Target, a TlpA family protein disulfide reductase from a Gammaproteobacteria bacterium: MPKVRYFLLYLLLSLASALPAQAKSLDPAEKPPAPGFRLKNLQGEHVSLSDYHGKVVLLNFWATWCAPCRKEMPSMEKLWQTYRKQGLVILAVSTDNGGESRIRNFVGRLNLTFPILLDAASLASDRYQVSGIPVSFLIDRQGRIVDRVLGSKEWASESVFQQMEGLLRQ

Starting design, a 66-residue minibinder: DILEKIHDILMIIHQGLRSMIRILRRRSRRSSGRESRRIRKIIRILEKLAKIIQIIMLIIYEKMLQ

A model of the two together, with the target as the first chain:
């Protein structure tokens, strides 16, 4: 069992020494700039976050194997349909490692119409420090993170609509 | 429902694995040589375990839809 002992010690030492390697704060109270990315959508087109400067962006990280992700998506679609013509864009970033057909089936079964982006290589999810899903970031028209939601949410509630209208008036 | 509880537990375990992988990736980029190669080997093992857990969660999720 010495390899298991070295593995656990090595993991602990790695965690302890990671503190000086400062990840940029994504705390919404600081309104930090949203990390940029460039990903393919389901149509094979490249999409960059900067393409949506001037819009309010709901950036959502999800996966096909994630039951709470599926649970929140009908209300997220309702939020999308309510505000898409007023300057909201929803970017739903799949963290699935491969399986594009599974992603298409998931999207089709839920009749989702907001943009779906593919992050199989974990480029955007690493930049956003994603480890638990679903997680969503609200990004204002100036490209700053103003909210972070960990876990499933009811996106079609009155409080979410009021928050969204406030952001859209900026 | 027992299936939902099992899925929730696996989600927590998967989240922990993804967090460890992210930390180890950062450490690997700061290190060099033999240490960096050893960390990357550990990352590959954790990624395989995370993928197995993803497959199990997908199977459970499909049964929950039935």
């Amino acid at each position: 069992m010495p390899k298991v002992r070295y593995f656990l010690l090595y993991l602990l030492l790695s965690l302890a020494s990671a503190l000086p390697a400062q990840a940029k704060s994504l705390d919404p109270a600081e309104k930090p700039p949203a990390p940029g990315f460039r990903l393919k959508n389901l149509q094979g087109e490249h999409v960059s976050l900067s393409d949506y400067h001037g819009k309010v962006v709901l950036l959502n990280f999800w996966a096909t194997w994630c039951a709470p992700c599926r649970k929140e998506m009908p209300s997220m679609e309702k939020l999308w349909q309510t505000y898409r013509k007023q300057g909201l864009v929803i970017l739903a970033v799949s963290t699935d490692n491969g399986g594009e057909s599974r992603i298409r089936n998931f999207v089709g079964r839920l009749n989702l119409t907001f943009p779906i982006l593919l992050d199989a290589a974990s480029l955007a999810s690493d930049r956003y420090q994603v480890s638990g899903i679903p997680v969503s970031f609200l990004i204002d028209r100036q490209g700053r993170i103003v909210d972070r939601v960990l876990g499933s949410k009811e996106w079609a509630s009155e409080s979410v609509f009021q928050q969204m209208e406030g952001l859209l008036r900026q | 429902d027992i299936l939902e509880k099992i899925h929730d537990i696996l989600m927590i375990i998967h989240q922990g694995l993804r967090s460890m992988i992210r930390i180890l990736r950062r450490r690997s980029r700061r290190s060099s040589g033999r240490e960096s190669r050893r960390i990357r080997k550990i990352i590959r093992i954790l990624e395989k375990l995370a993928k197995i857990i993803q497959i199990i969660m997908l199977i459970i999720y499909e049964k929950m839809l039935q």

The binder lays two helices across a site that includes the target's loop residues W65 and C66 and the neighbouring helical residues A67, P68 and R70. Helix 1 also reaches target D126 and the loop from Q129 to I133, while helix 2 reaches target R102. All structures and binding changes here are computed predictions, not measurements. Each mutant is made from the best design so far, called the parent.

## Mutant 1: R18A/R25V

Binder R18 rests against target S131, and binder R25 forms a salt bridge with target D126. After R18A/R25V, how well does the binder bind?

Probably less well, so the parent stays. The mutant has no reliable placement. Losing either arginine's contact could be responsible.

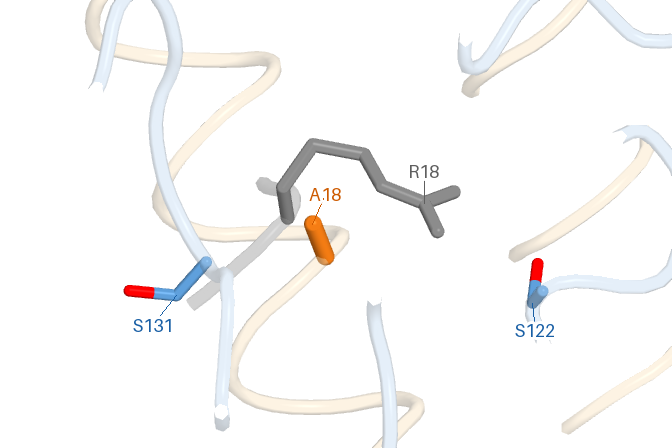
R18A near target S122 and S131, with the old side chain gray, the new one orange and target residues blue. In every panel, a dashed line is a polar contact in that particular model; a bond that most other predictions lack is treated as absent in the text.

## Mutant 2: Y61F

On helix 2, Y61 touches target A67 and R70 and hydrogen-bonds to the latter. Does Y61F improve the fit?

Yes, predicted binding improves, and this becomes the parent. F61 gives up the hydrogen bond but keeps both neighbours and adds target W65, while binder L65 now meets target R70. Without its hydroxyl, the ring may settle more snugly on this largely nonpolar patch.

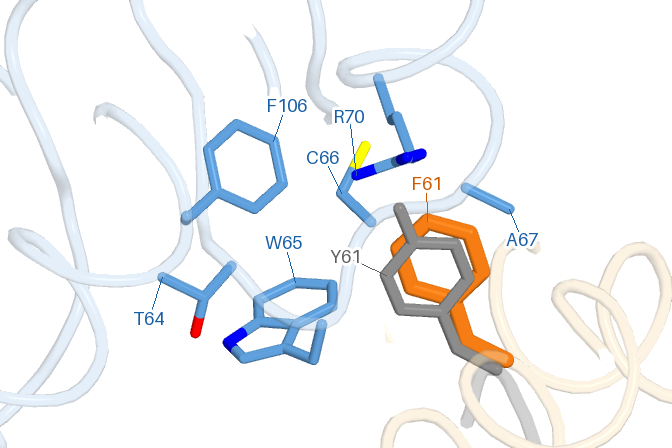
Y61F among target W65, A67 and R70.

## Mutant 3: L58Q

Binder L58 lies against target W65 and R102. What does L58Q do to complex formation?

It is predicted to be disfavoured, and the edit is dropped. Q58 still touches target W65 but loses R102. A polar amide probably covers the tryptophan ring and the arginine's carbon chain less well than leucine does.

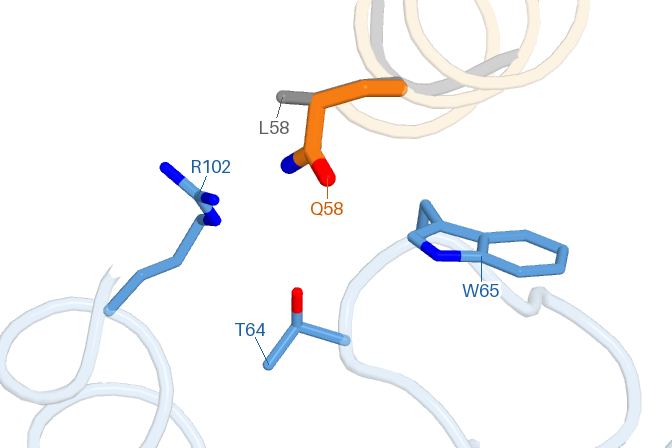
L58Q near target T64, W65 and R102, with the old binder laid onto the new pose.

## Mutant 4: R18W/K51P

Binder R18 contacts target S131, while K51, on helix 2, only grazes target N97. Does R18W/K51P make the binder stick better?

No, predicted binding is far worse, and the parent stays. No dependable pose emerges. Proline may disrupt helix 2, or tryptophan may crowd the target loop, but the pair cannot separate these effects.

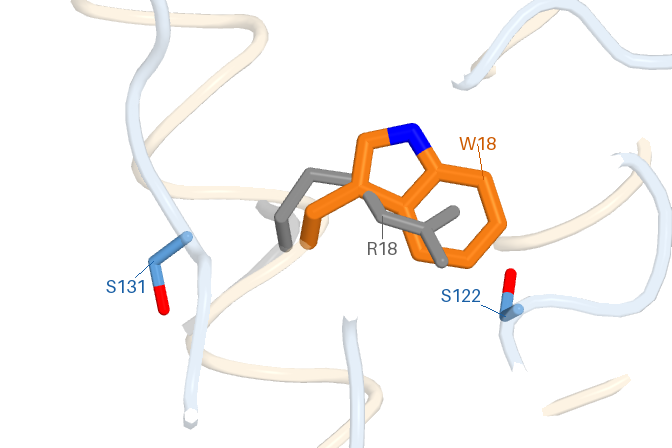
R18W near target S122 and S131, with the mutant laid onto the parent's pose.

## Mutant 5: H14F/Q54F

Binder H14 and Q54, one on each helix, both touch target W65. How well does the binder bind after H14F/Q54F?

Probably far less well, so neither edit is kept. The complex cannot be modelled with confidence. Although aromatic rings often pair well with tryptophan, these two may be too bulky or too nonpolar for their positions.

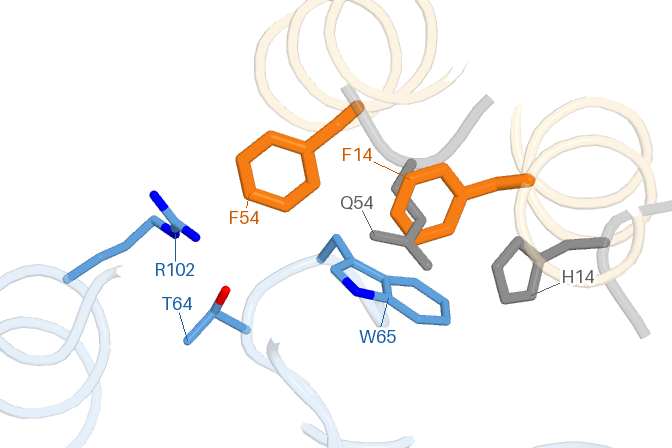
H14F/Q54F near target T64, W65 and R102.

## Mutant 6: Q15T

On helix 1, Q15 sits against target S131 and G132. Does Q15T make the surfaces more complementary?

Yes, modelled binding improves, and Q15T joins Y61F in the parent. T15 keeps both contacts, and binder R22 gains a hydrogen bond to target S131. The shorter side chain may let the helix sit closer to the loop.

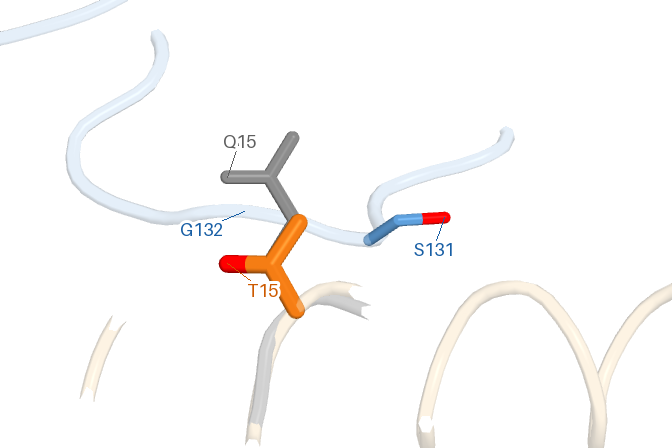
Q15T beside target S131 and G132, with the old binder laid onto the new pose.

## Mutant 7: Q54N

Binder Q54 leans on target W65. How does Q54N affect complex formation?

It is predicted to be strongly disfavoured, and the parent stays. The binder's position becomes uncertain. Asparagine keeps the amide but is one carbon shorter, which suggests that reach matters here.

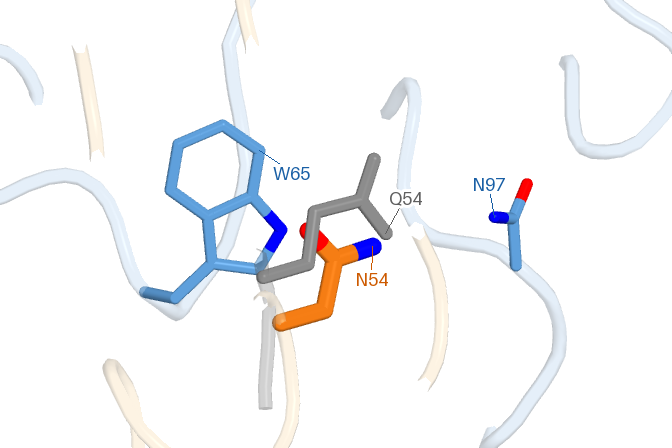
Q54N near target W65 and N97.

## Mutant 8: M11H

On helix 1, M11 nestles among target W65, C66, P68 and I133. Does M11H tighten the binder's hold?

No, computed binding is much worse, and the edit is dropped. H11 touches target W65 and P68 and hydrogen-bonds to the I133 backbone, but loses C66. The new bond apparently cannot replace a flexible, nonpolar chain in this hydrophobic spot.

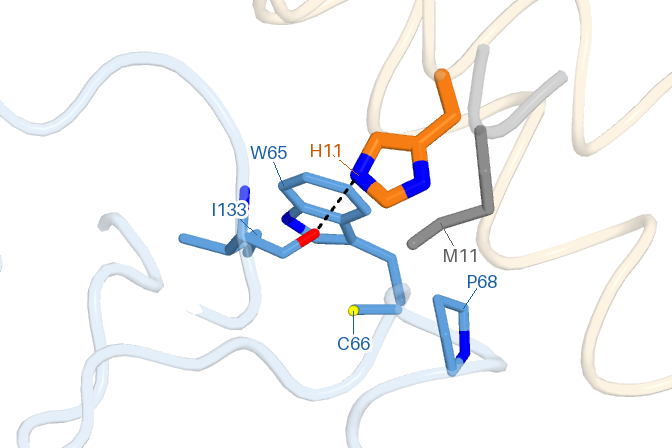
M11H among target W65, C66, P68 and I133.

## Mutant 9: H7L

Binder H7 hydrogen-bonds to the backbone of target W65 and touches target C66 and A67. After H7L, how well does the binder bind?

Probably far less well, so H7 stays. No trustworthy arrangement is found. Leucine's side chain cannot form the hydrogen bond, which may help to position helix 1.

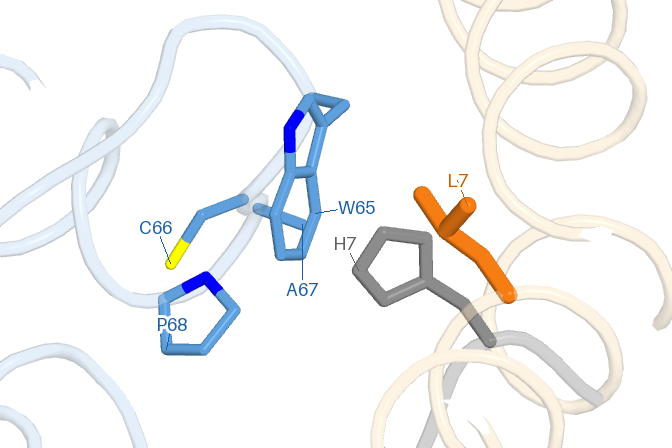
H7L beside target W65, C66, A67 and P68.

## Mutant 10: F61K

In the current parent, F61 covers target W65, C66, A67 and R70. Does F61K improve the fit?

No, predicted binding falls sharply, and the parent stays. The mutant has no reliable pose. Lysine removes the ring and would bring a positive charge near target R70, a likely source of repulsion.

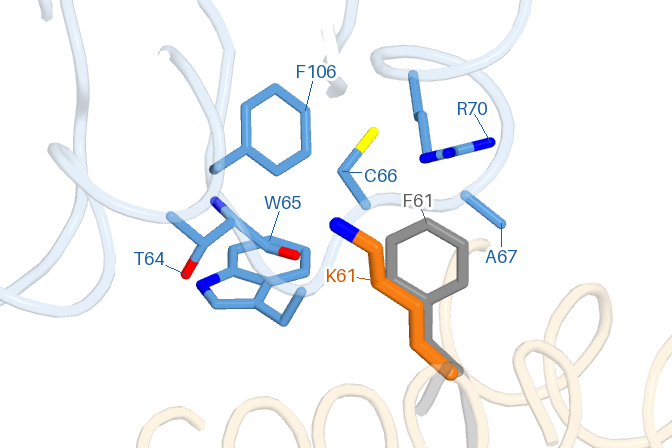
F61K near target W65, C66, A67 and R70, with the mutant laid onto the parent's pose.

## Mutant 11: R30K/R38Y

Outside the main site, binder R30 brushes target A21, and binder R38 hydrogen-bonds to target Y10. What does R30K/R38Y do to complex formation?

It is predicted to be about unchanged, and the edits are not kept. Binder K30 meets target Q22, while binder Y38 and E35 both touch target Y10. These outlying contacts seem to count for little.

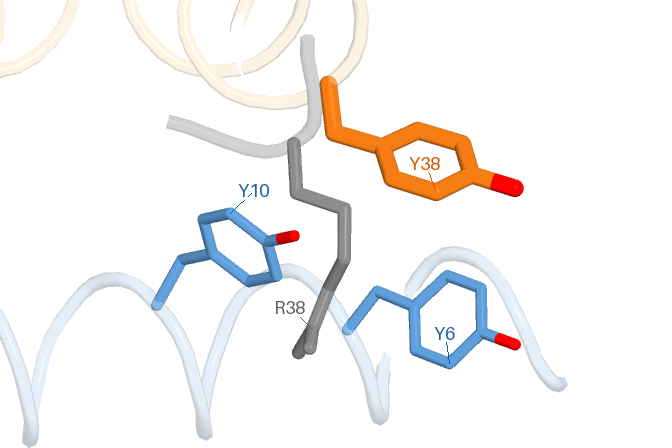
R38Y near target Y6 and Y10.

## Mutant 12: Q54L

Binder Q54 lays its polar side chain against target W65. Does Q54L make the binder stick better?

No, binding is expected to be far worse, and the parent stays. The binder cannot be placed with confidence. Leucine, like asparagine, is shorter than glutamine and branches earlier, so length and shape may matter more here than hydrophobicity.

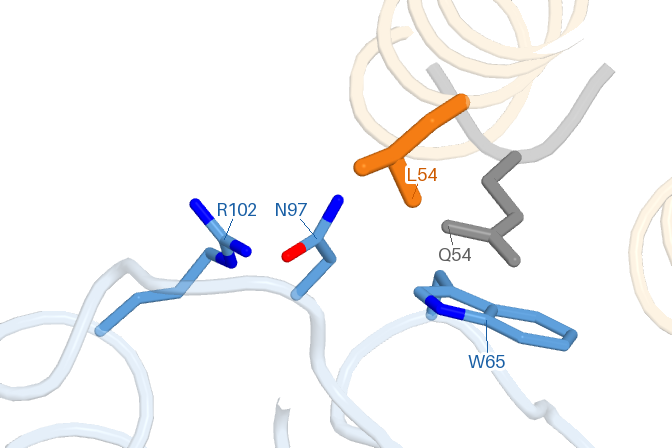
Q54L near target W65, N97 and R102.

## Mutant 13: M11K/R18L

Binder M11 contacts target W65, C66, P68 and I133, and binder R18 contacts target S131. How well does the binder bind after M11K/R18L?

Probably much less well, so both edits are dropped. There is no dependable pose to inspect. A charge in the hydrophobic spot is a plausible cause, consistent with M11H, though R18L may contribute.

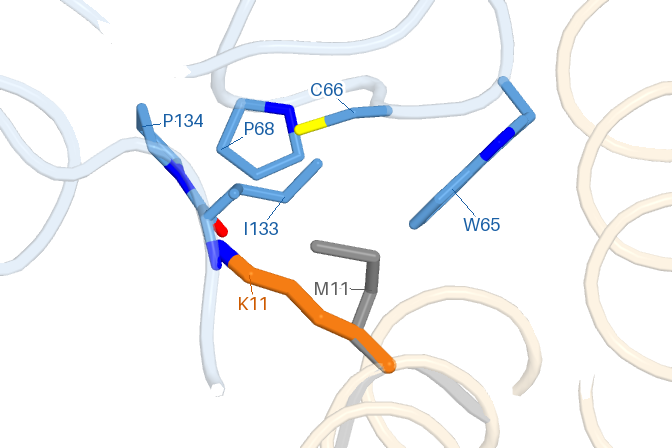
M11K among target W65, C66, P68 and I133, with the mutant laid onto the parent's pose.

## Mutant 14: S19H

On helix 1, S19 hydrogen-bonds to target S131. Does S19H improve complementarity?

No, predicted binding is about the same, and S19 stays. H19 keeps the bond and also rests against target S131, while binder I23 meets target L15. Either polar side chain seems adequate, and the extra contacts bring no evident benefit.

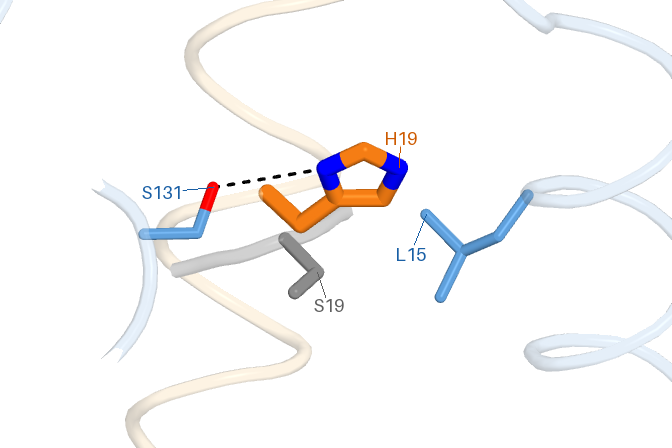
S19H near target L15 and S131.

## Mutant 15: R38H/F61S

Binder R38 hydrogen-bonds to target Y10, and binder F61 lies across target W65, C66, A67 and R70. How does R38H/F61S affect complex formation?

It is predicted to be roughly unaffected, and the parent stays. H38 has no steady partner, S61 only skims target T64, W65 and R70, and binder M64 now touches target A67. That new contact may compensate, but the contacts do not fully explain why losing the ring costs so little. The contrast with F61K suggests that lysine itself is the problem in that mutant.

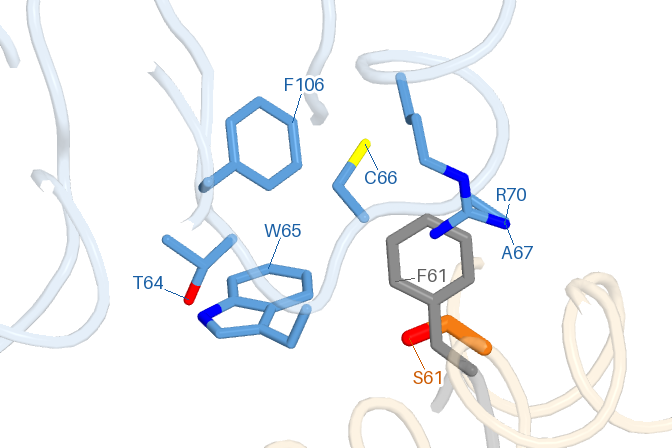
F61S near target T64, W65, A67 and R70.

## Mutant 16: R30N

On helix 1, R30 makes only glancing contact with target A21. Does R30N strengthen the binder's hold?

No, modelled binding stays roughly where it is, and the edit is not kept. N30 touches target A21 just as lightly, as suits a position at the fringe of the interface.

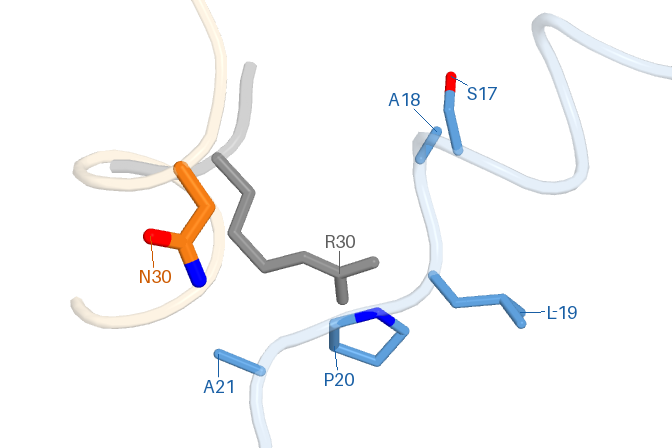
R30N beside target residues S17 to A21.

## Mutant 17: R22L/Q54E

Binder R22 touches target Q129 and hydrogen-bonds to target S131, while binder Q54 rests on target W65. After R22L/Q54E, how well does the binder bind?

Probably better, and this becomes the parent. L22 loses the hydrogen bond but fits against target D126, Q129 and S131. E54 stays on target W65, and binder M11 loses touch with target I133. Leucine may seat better on the loop, and glutamate preserves glutamine's length and polar tip, but neither edit can be credited alone.

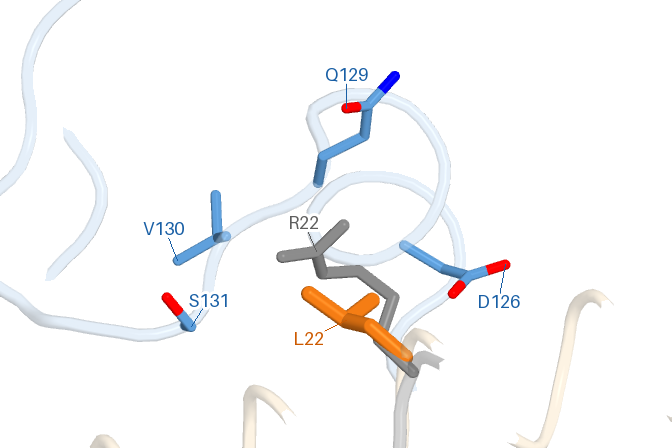
R22L beside target D126, Q129, V130 and S131.

## Mutant 18: H7E

Binder H7 still hydrogen-bonds to the target's W65 backbone and touches its C66 and A67. Does H7E improve the fit?

No, predicted binding is far worse, and the edit is dropped. E7 forms a salt bridge with target R70 instead, and the binder shifts. Binder L58 gains target T64, while binder F61 gains target F106 but leaves W65, C66 and A67. As with H7L, losing histidine's contacts seems to unseat the binder.

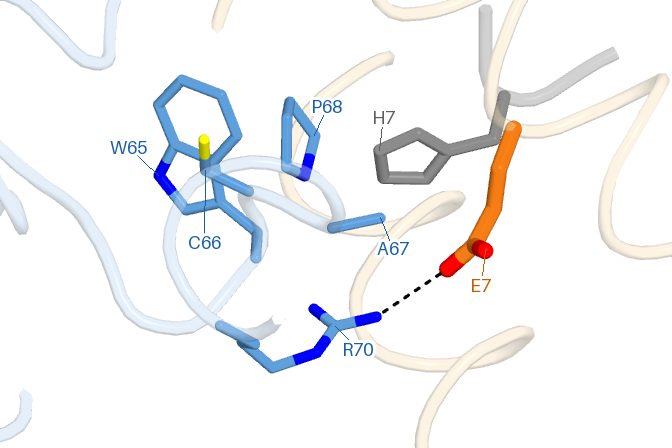
H7E near target W65, C66, A67 and R70.

## What this target wants

The best design is mutant 17, carrying Q15T/R22L/Q54E/Y61F: DILEKIHDILMIIHTGLRSMILILRRRSRRSSGRESRRIRKIIRILEKLAKIIEIIMLIIFEKMLQ

It is predicted to bind far better than the starting design, and its interface is modelled with confidence.

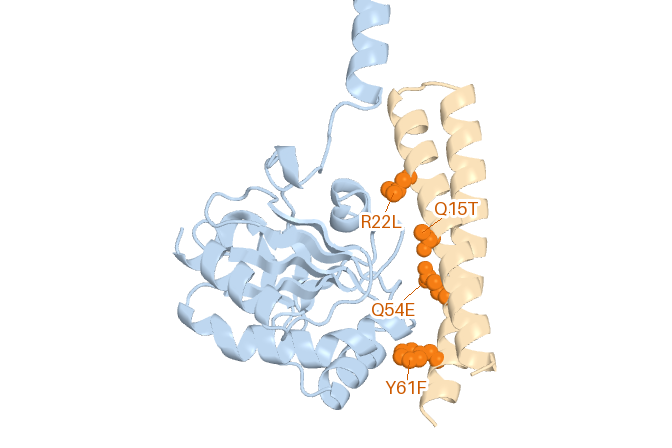
The final complex, with the target pale blue, the binder pale orange and side chains that differ from the start as orange spheres.

The predictions favour a binder that surrounds target W65 and its neighbours using positions 7, 11, 14, 54, 57, 58 and 61. They prefer histidine at 7, with its bond to the target backbone, and nonpolar methionine and leucine at 11 and 58. Position 54 appears to need the reach and polar tip of glutamine or glutamate. At 61, phenylalanine beats tyrosine, although serine is tolerated alongside R38H.

Along the target's D126 to G132 stretch, the predictions favour compact threonine at binder position 15 and, together with E54, leucine at 22. In the final model, binder R18 touches target S131, and binder R25 and R29 form salt bridges with target D126, though no mutant isolates their value. The edits tried at binder positions 19, 30 and 38 make little predicted difference.

The predictions argue against leucine or glutamate at 7, polar replacements at 11 or 58, shorter side chains at 54 and lysine at 61. Paired edits also cast doubt on proline within helix 2 and on phenylalanines at 14 and 54.